# A nanobody against a DUF3892 protein

The target was a DUF3892 domain-containing protein from Archangiaceae.

Target sequence: MASKWADYIITAVRFDTTGSRRIISLRVYPDEGSSLGESAVWSFEQVAQAILNGSTFVTATKNSNGKLDKGASVELSLRTRRDDTAKDNLDNLPTF

Starting nanobody, numbered sequentially rather than by an antibody scheme: EVQLVESGGGLVQAGGSLRLSCVASGIISEKNPLAWYRQPPGNERDWVATILSGLPAYADSVKGRFTVSRDNAKNTLYLQMNSLEPEDTATYYCWDFKNRIWGQGTLVTVSS

Modelled complex:
Amino acid sequence: MASKWADYIITAVRFDTTGSRRIISLRVYPDEGSSLGESAVWSFEQVAQAILNGSTFVTATKNSNGKLDKGASVELSLRTRRDDTAKDNLDNLPTF
Amino acid sequence: EVQLVESGGGLVQAGGSLRLSCVASGIISEKNPLAWYRQPPGNERDWVATILSGLPAYADSVKGRFTVSRDNAKNTLYLQMNSLEPEDTATYYCWDFKNRIWGQGTLVTVSS
Repeated sequence: MASKWADYIITAVRFDTTGSRRIISLRVYPDEGSSLGESAVWSFEQVAQAILNGSTFVTATKNSNGKLDKGASVELSLRTRRDDTAKDNLDNLPTF
Repeated sequence: EVQLVESGGGLVQAGGSLRLSCVASGIISEKNPLAWYRQPPGNERDWVATILSGLPAYADSVKGRFTVSRDNAKNTLYLQMNSLEPEDTATYYCWDFKNRIWGQGTLVTVSS
């Protein structure tokens, strides 16, 4: 009896080469409960679309035994294009 | 249960092109991520391309040369391979991430 954490597991990310820290792509495994399937590299857009389609993702890291330690559930959010030093641009907009 | 069958492999000269097909035995939602992997002789299986809801992604080694696409009416996944190099020699497999099903593979051999 295997217990899944999510539909997919993310173990690595690639950021763009600018200082913006935008995610370009992610290493994704299907969560097979007791084992990992084959990995693939999905674009940010593919992961975002899968989340919008209702799929769930968690992060994970490999430990020294080659097993995965569960991280956190992944969600989508909006932010401005500026770096973290401009971090309240959306938060500075009026509410309605 | 859904089954996947690849075809279109063969022997081709370097610089040539092939189109691989992967036909599913039943309807697969376009929301199912589908992928091509390849296994070069004596090596591990490597990811090549994924398509999900019309969005493709490619391994760095094939970008600009390979195109993944799908025809939902025919339940068929395609891989158009252009500018083939001997390093592309492998057995190519299709994969359905949701149903967790592999095809049987189709051999591509690229000669110099």

All structures and binding outcomes here were computed, and none was checked by experiment.

## The CDR loops around the target's Trp42

The first mutant combined S53Y and F97Y. In CDR2, Ser53 had hydrogen-bonded to the target's Asn53, while Phe97 in CDR3 lay against the target's Tyr8, Pro30, Ala40 and Trp42. With both mutations, the binder was expected to bind far less tightly. No reliable complex emerged, so either the bulk at 53 or a hydroxyl in a largely nonpolar site could have been responsible.

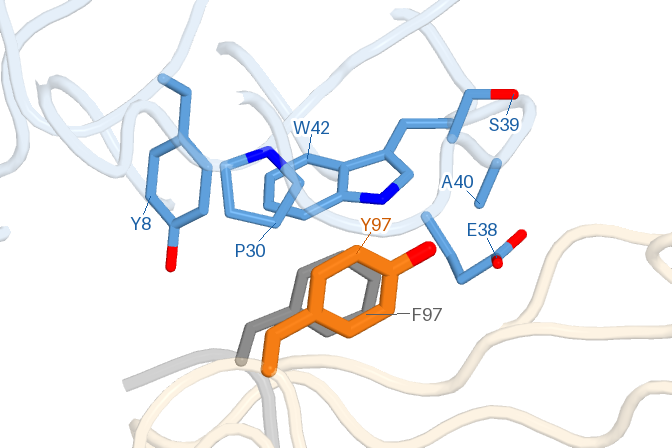
F97Y near the target's Tyr8, Pro30, Ala40 and Trp42, with the old side chain gray, the new one orange and target residues blue. Dashes in these pictures mark polar contacts in a single prediction; the text goes by what most predictions agree on, which may be fewer bonds.

R100G removed a CDR3 side chain that sat close to the like-charged target Lys4, in a residue that hydrogen-bonded to the backbone of Asp31 and touched Glu32. The mutant was predicted to grip about as firmly as the starting design and was not kept. Gly100 only grazed Glu32, and the binder's Thr50 lost contact with the target's Trp42. Relief from repulsion may have offset the lost contacts.

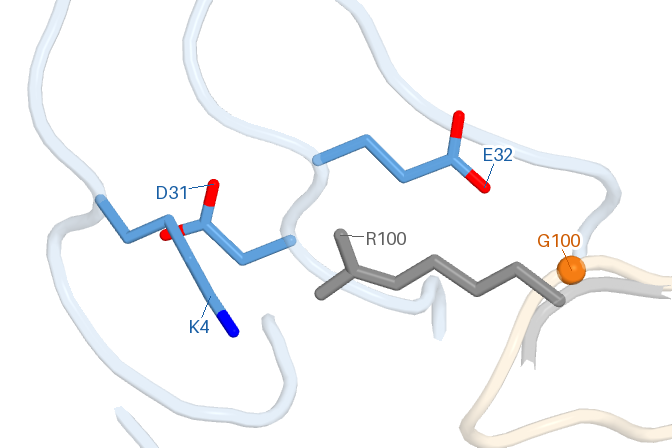
R100G beside the target's Lys4, Asp31 and Glu32.

L52Y enlarged a CDR2 leucine that rested on the target's Trp42, Gln49 and Ala50. Predicted affinity fell sharply. The tyrosine reached the target's Gln46 and hydrogen-bonded to its Asn53, but left Trp42. The binder's Ser53 lost its hydrogen bond, and Thr50 and Tyr37 lost packing, suggesting that the ring displaced its neighbours.

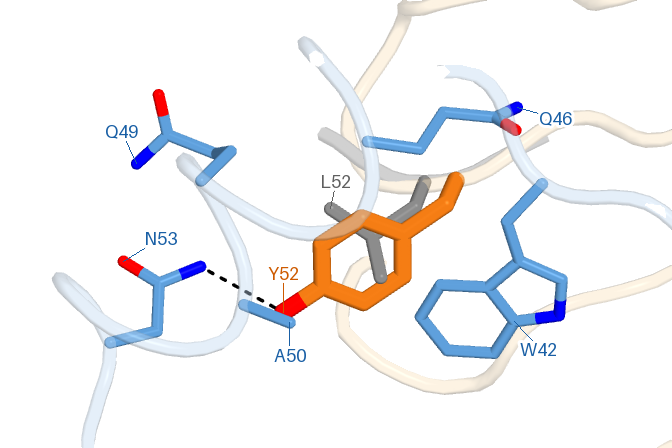
L52Y among the target's Trp42, Gln46, Gln49, Ala50 and Asn53.

T50L changed the CDR2 threonine that touched the target's Trp42 and made a backbone hydrogen bond to Gln46. The outcome was a predicted gain in binding, and this mutant became the working design. Leucine kept both interactions and also packed against Gln46, probably because its longer nonpolar side chain filled the space better.

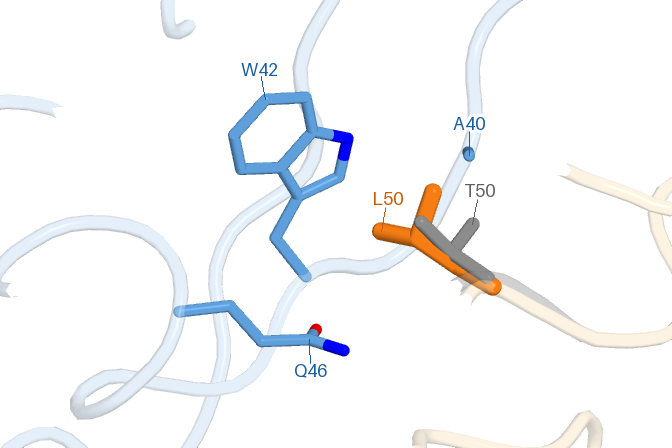
T50L beside the target's Ala40, Trp42 and Gln46.

A57F put a ring on a CDR2 alanine that had only brushed the target's Val41, Ser43 and Gln46. The binder was expected to bind much more weakly than the working design. It had no dependable docked structure, and the gap may simply have been too narrow for phenylalanine.

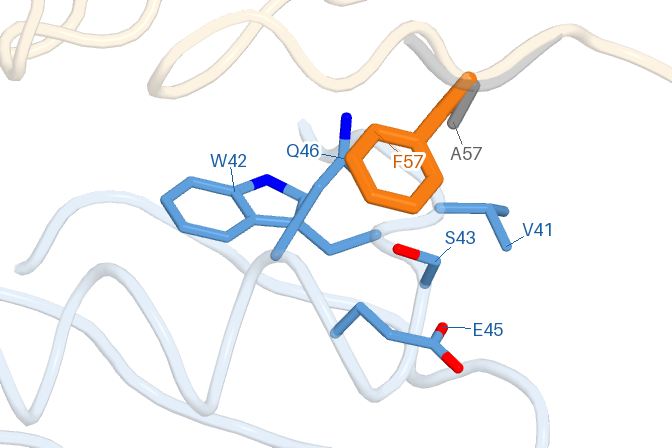
A57F laid onto the earlier design's pose, near the target's Val41, Trp42, Ser43 and Gln46.

The next mutant paired K31R, at a CDR1 lysine touching the target's Asn53, with L50T, at the leucine against Trp42 and Gln46. Together they gave a looser predicted grip. Arginine kept the Asn53 contact, whereas threonine gave up the packing on Gln46. Since threonine had already fared worse than leucine, the reversion could account for the loss, leaving arginine's effect unknown.

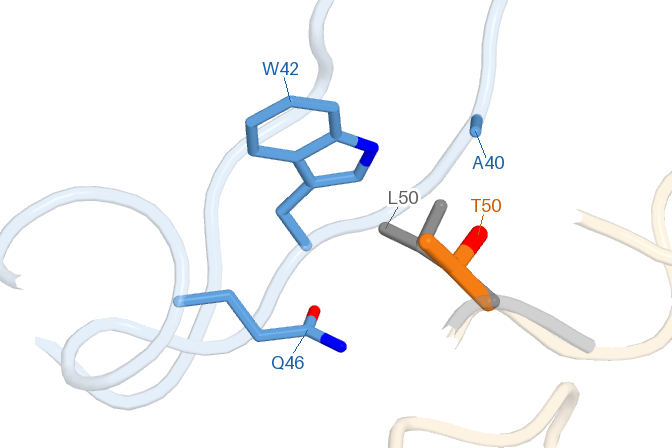
L50T beside the target's Ala40, Trp42 and Gln46.

L52D and S53N then altered adjacent residues: Leu52, lying on the target's Trp42 and Gln49, and Ser53, hydrogen-bonded to its Asn53. Predicted affinity dropped steeply, and the binder could not be placed with confidence. Burying a carboxylate in place of leucine was a plausible cost, though the pair did not isolate it.

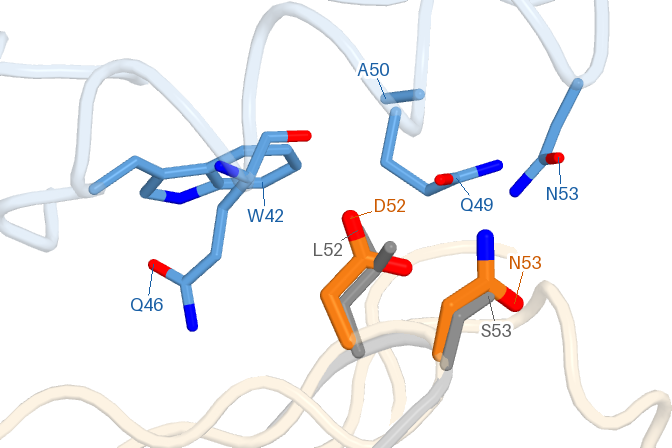
L52D and S53N laid onto the earlier design's pose, near the target's Trp42, Gln49, Ala50 and Asn53.

P33Q replaced the CDR1 proline that lay against the target's Trp42. The result was a large loss of predicted binding, with no trustworthy complex. Proline probably offered both a compact nonpolar surface for the indole and a restraint on the loop, and glutamine would supply neither.

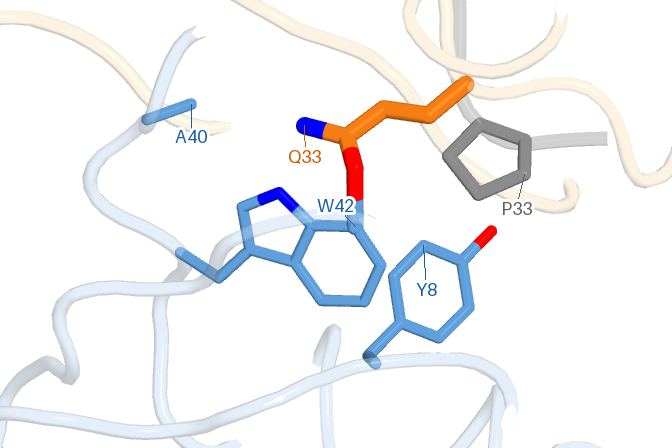
P33Q near the target's Tyr8, Ala40 and Trp42.

S53N was next tried alone, on the serine that hydrogen-bonded to the target's Asn53. The binder was expected to bind less tightly. The new asparagine kept that bond and added contact with the target's Gln49, but the binder's Leu55 lost its packing on Gln46. A small shift of CDR2 may have cost more than the new contact returned.

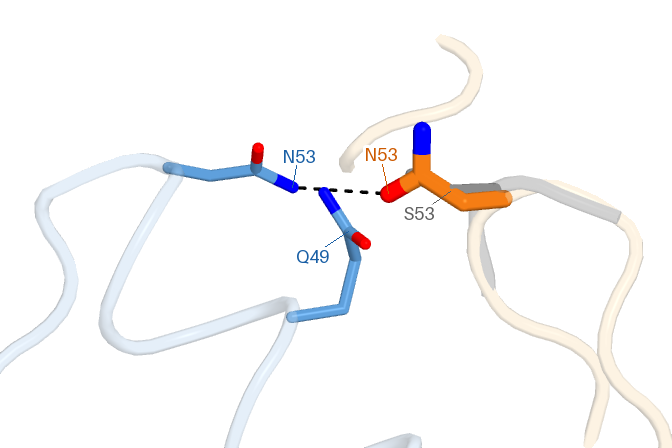
The binder's S53N beside the target's Gln49 and Asn53.

F97V shrank the ring that touched the target's Tyr8, Pro30, Ala40 and Trp42. This yielded a weaker modelled grip. Valine reached only Pro30, and the binder's Leu50 came away from Gln46. A new salt bridge from the binder's Arg100 to the target's Glu32 apparently could not make up for the underfilled site.

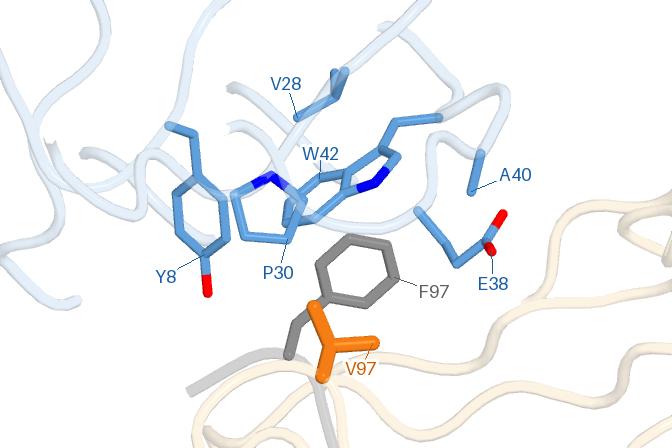
F97V among the target's Tyr8, Pro30, Ala40 and Trp42.

A57D introduced a charge where alanine had skimmed the target's Val41, Ser43 and Gln46. Predicted affinity went down substantially. Aspartate made only glancing contacts with those residues and Trp42, so it probably paid for shedding water without finding a partner.

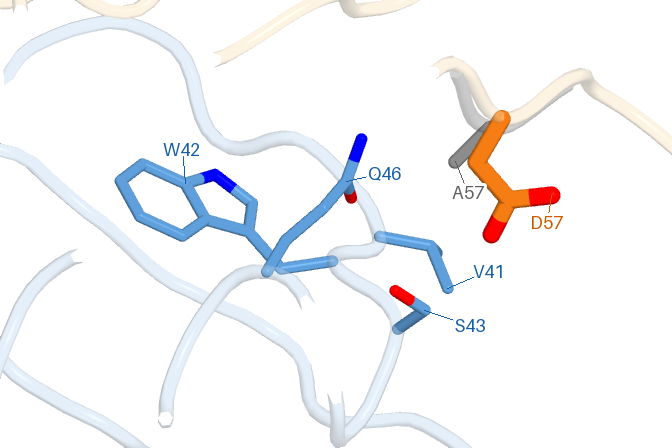
A57D near the target's Val41, Trp42, Ser43 and Gln46.

P33F and F97L together changed two binder residues that touched the target's Trp42, the second also contacting Tyr8, Pro30 and Ala40. The outcome was a severe predicted loss, without a credible binding pose. Both replacements were hydrophobic, which suggested that shape mattered here too, although neither could be blamed individually.

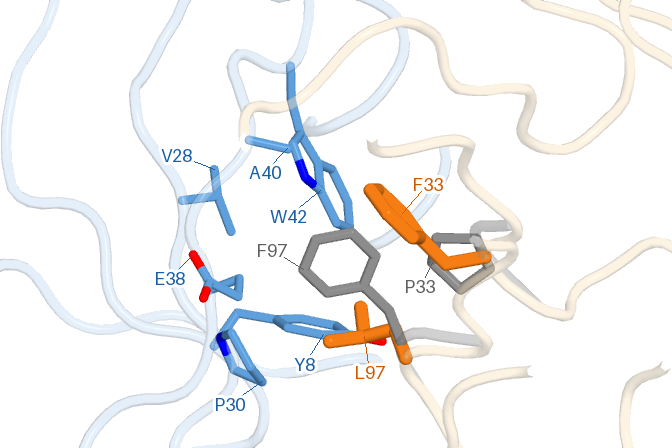
P33F and F97L laid onto the earlier design's pose, around the target's Tyr8, Pro30, Ala40 and Trp42.

## CDR2 along the target's Gln46 helix

L50I moved the branch point of the leucine that packed against the target's Trp42 and Gln46. With isoleucine, the binder was expected to hold less tightly. Like threonine, it kept the Trp42 contact and the backbone hydrogen bond but did not pack on Gln46. Both branch at the beta carbon, so leucine's advantage probably lay in carrying its bulk farther out.

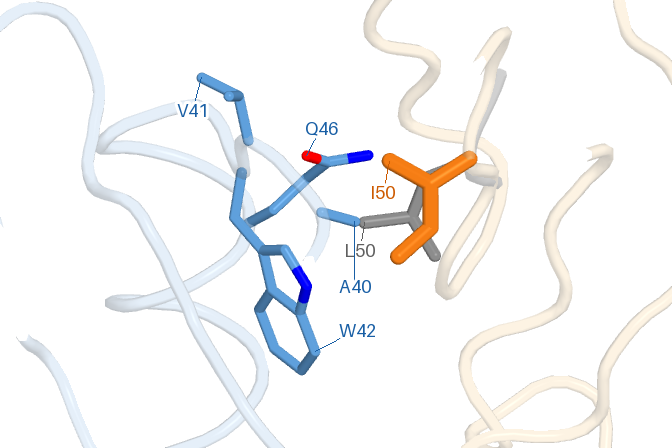
L50I beside the target's Ala40, Val41, Trp42 and Gln46.

P56T replaced a CDR2 proline that made only slight contact with the target's Gln46. It yielded a firmer predicted grip and joined T50L in the working design. Threonine touched Gln46 just as lightly, so the contacts did not explain the gain. Freeing the backbone from the proline ring was one possibility.

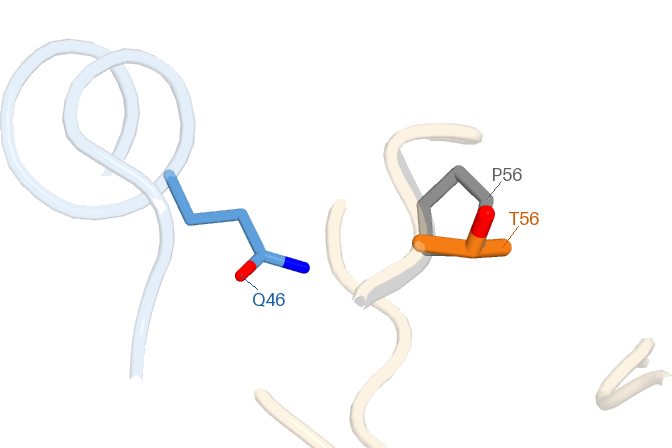
P56T near the target's Gln46.

## CDR1 and CDR2 along the target's strand and helix

P33Q was tried again in this new background, where the binder's Pro33 still rested on the target's Trp42. Predicted affinity fell far below that of the working design. Once more there was no reliable complex, which strengthened the case for proline's shape or rigidity.

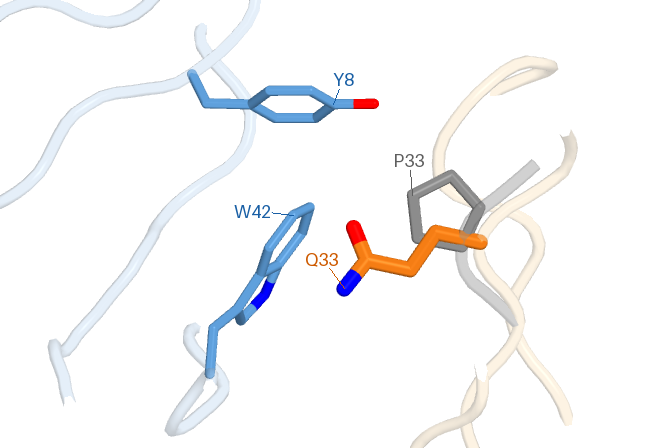
P33Q laid onto the earlier design's pose, near the target's Tyr8 and Trp42.

K31T and L55R came as a pair. Lys31 had touched the target's Asn53, while Leu55 in CDR2 lay along Glu45, Gln46 and Gln49, with a backbone hydrogen bond to Gln46. The outcome was a large computed loss of binding, and no convincing pose was found. Arginine might have paired with Glu45, but losing leucine's packing or lysine's reach could have outweighed that.

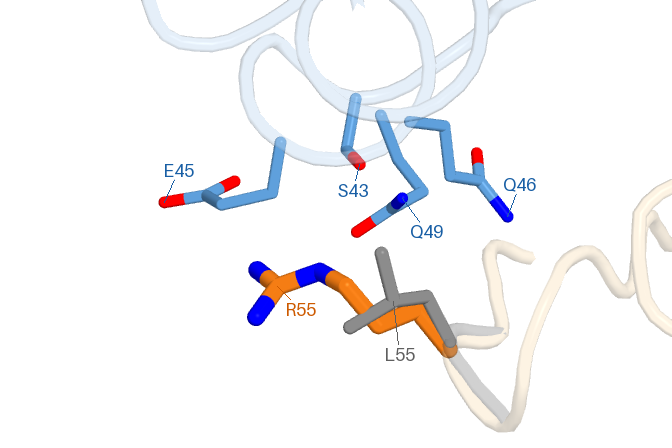
L55R laid onto the earlier design's pose, beside the target's Ser43, Glu45, Gln46 and Gln49.

S53Q was combined with A57N. Ser53 by now only grazed the target's Gln49 and Asn53, and Ala57 remained in light contact with Val41, Ser43 and Gln46. With these mutations, the binder was expected to bind more tightly, and both were kept. Gln53 packed on the target's Gln49 and hydrogen-bonded to its Asn53, while Asn57 hydrogen-bonded to the backbone of Val41 and packed on Ser43. Glutamine's length may have suited the helix better than asparagine's had. At 57, a neutral amide could donate a hydrogen bond, unlike aspartate, without phenylalanine's bulk. Either mutation, or both, could have produced the gain.

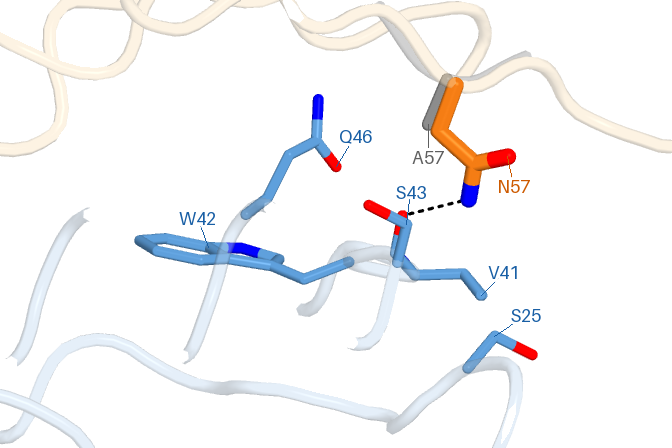
A57N near the target's Val41, Trp42, Ser43 and Gln46.

## The whole interface

The best design carried T50L, S53Q, P56T and A57N. It had a confidently modelled interface and was predicted to bind far better than the starting nanobody.

Final sequence: EVQLVESGGGLVQAGGSLRLSCVASGIISEKNPLAWYRQPPGNERDWVALILQGLTNYADSVKGRFTVSRDNAKNTLYLQMNSLEPEDTATYYCWDFKNRIWGQGTLVTVSS

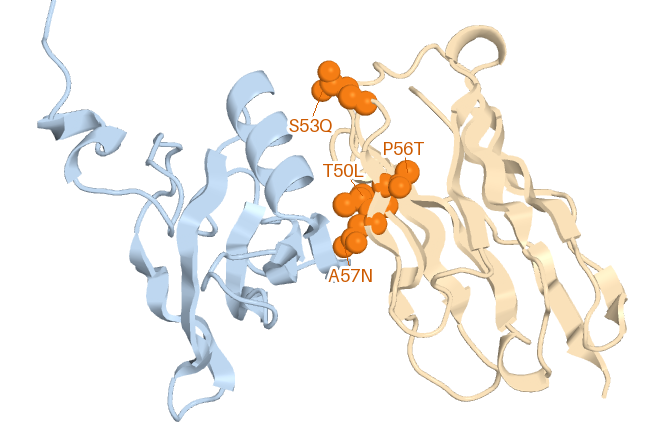
The final complex, with the target pale blue, the binder pale orange and side chains that differ from the start as orange spheres.

The predictions favored close nonpolar packing around the target's Trp42, supplied by the binder's Pro33, Leu50 and Phe97. Position 97 did best with a phenylalanine ring that also reached the target's Tyr8, Pro30 and Ala40, and position 50 with a leucine that also packed on Gln46. Along the target's helix, the best design kept leucines at 52 and 55, had threonine at 56, and paired neutral amides at 53 and 57 to meet the target's Asn53 and Val41 backbone.

The binder's framework contacts were never varied: Tyr37, Trp47 and Trp102 covered the target from Glu38 to Val41, and Asp60 formed a salt bridge with its Arg14. The binder's Arg100 appeared dispensable in the starting design. The predictions argued against glutamine at 33, beta-branched residues at 50, tyrosine at 52, asparagine at 53, phenylalanine or aspartate at 57, and valine at 97. They favored a new contact only when the surrounding packing largely survived.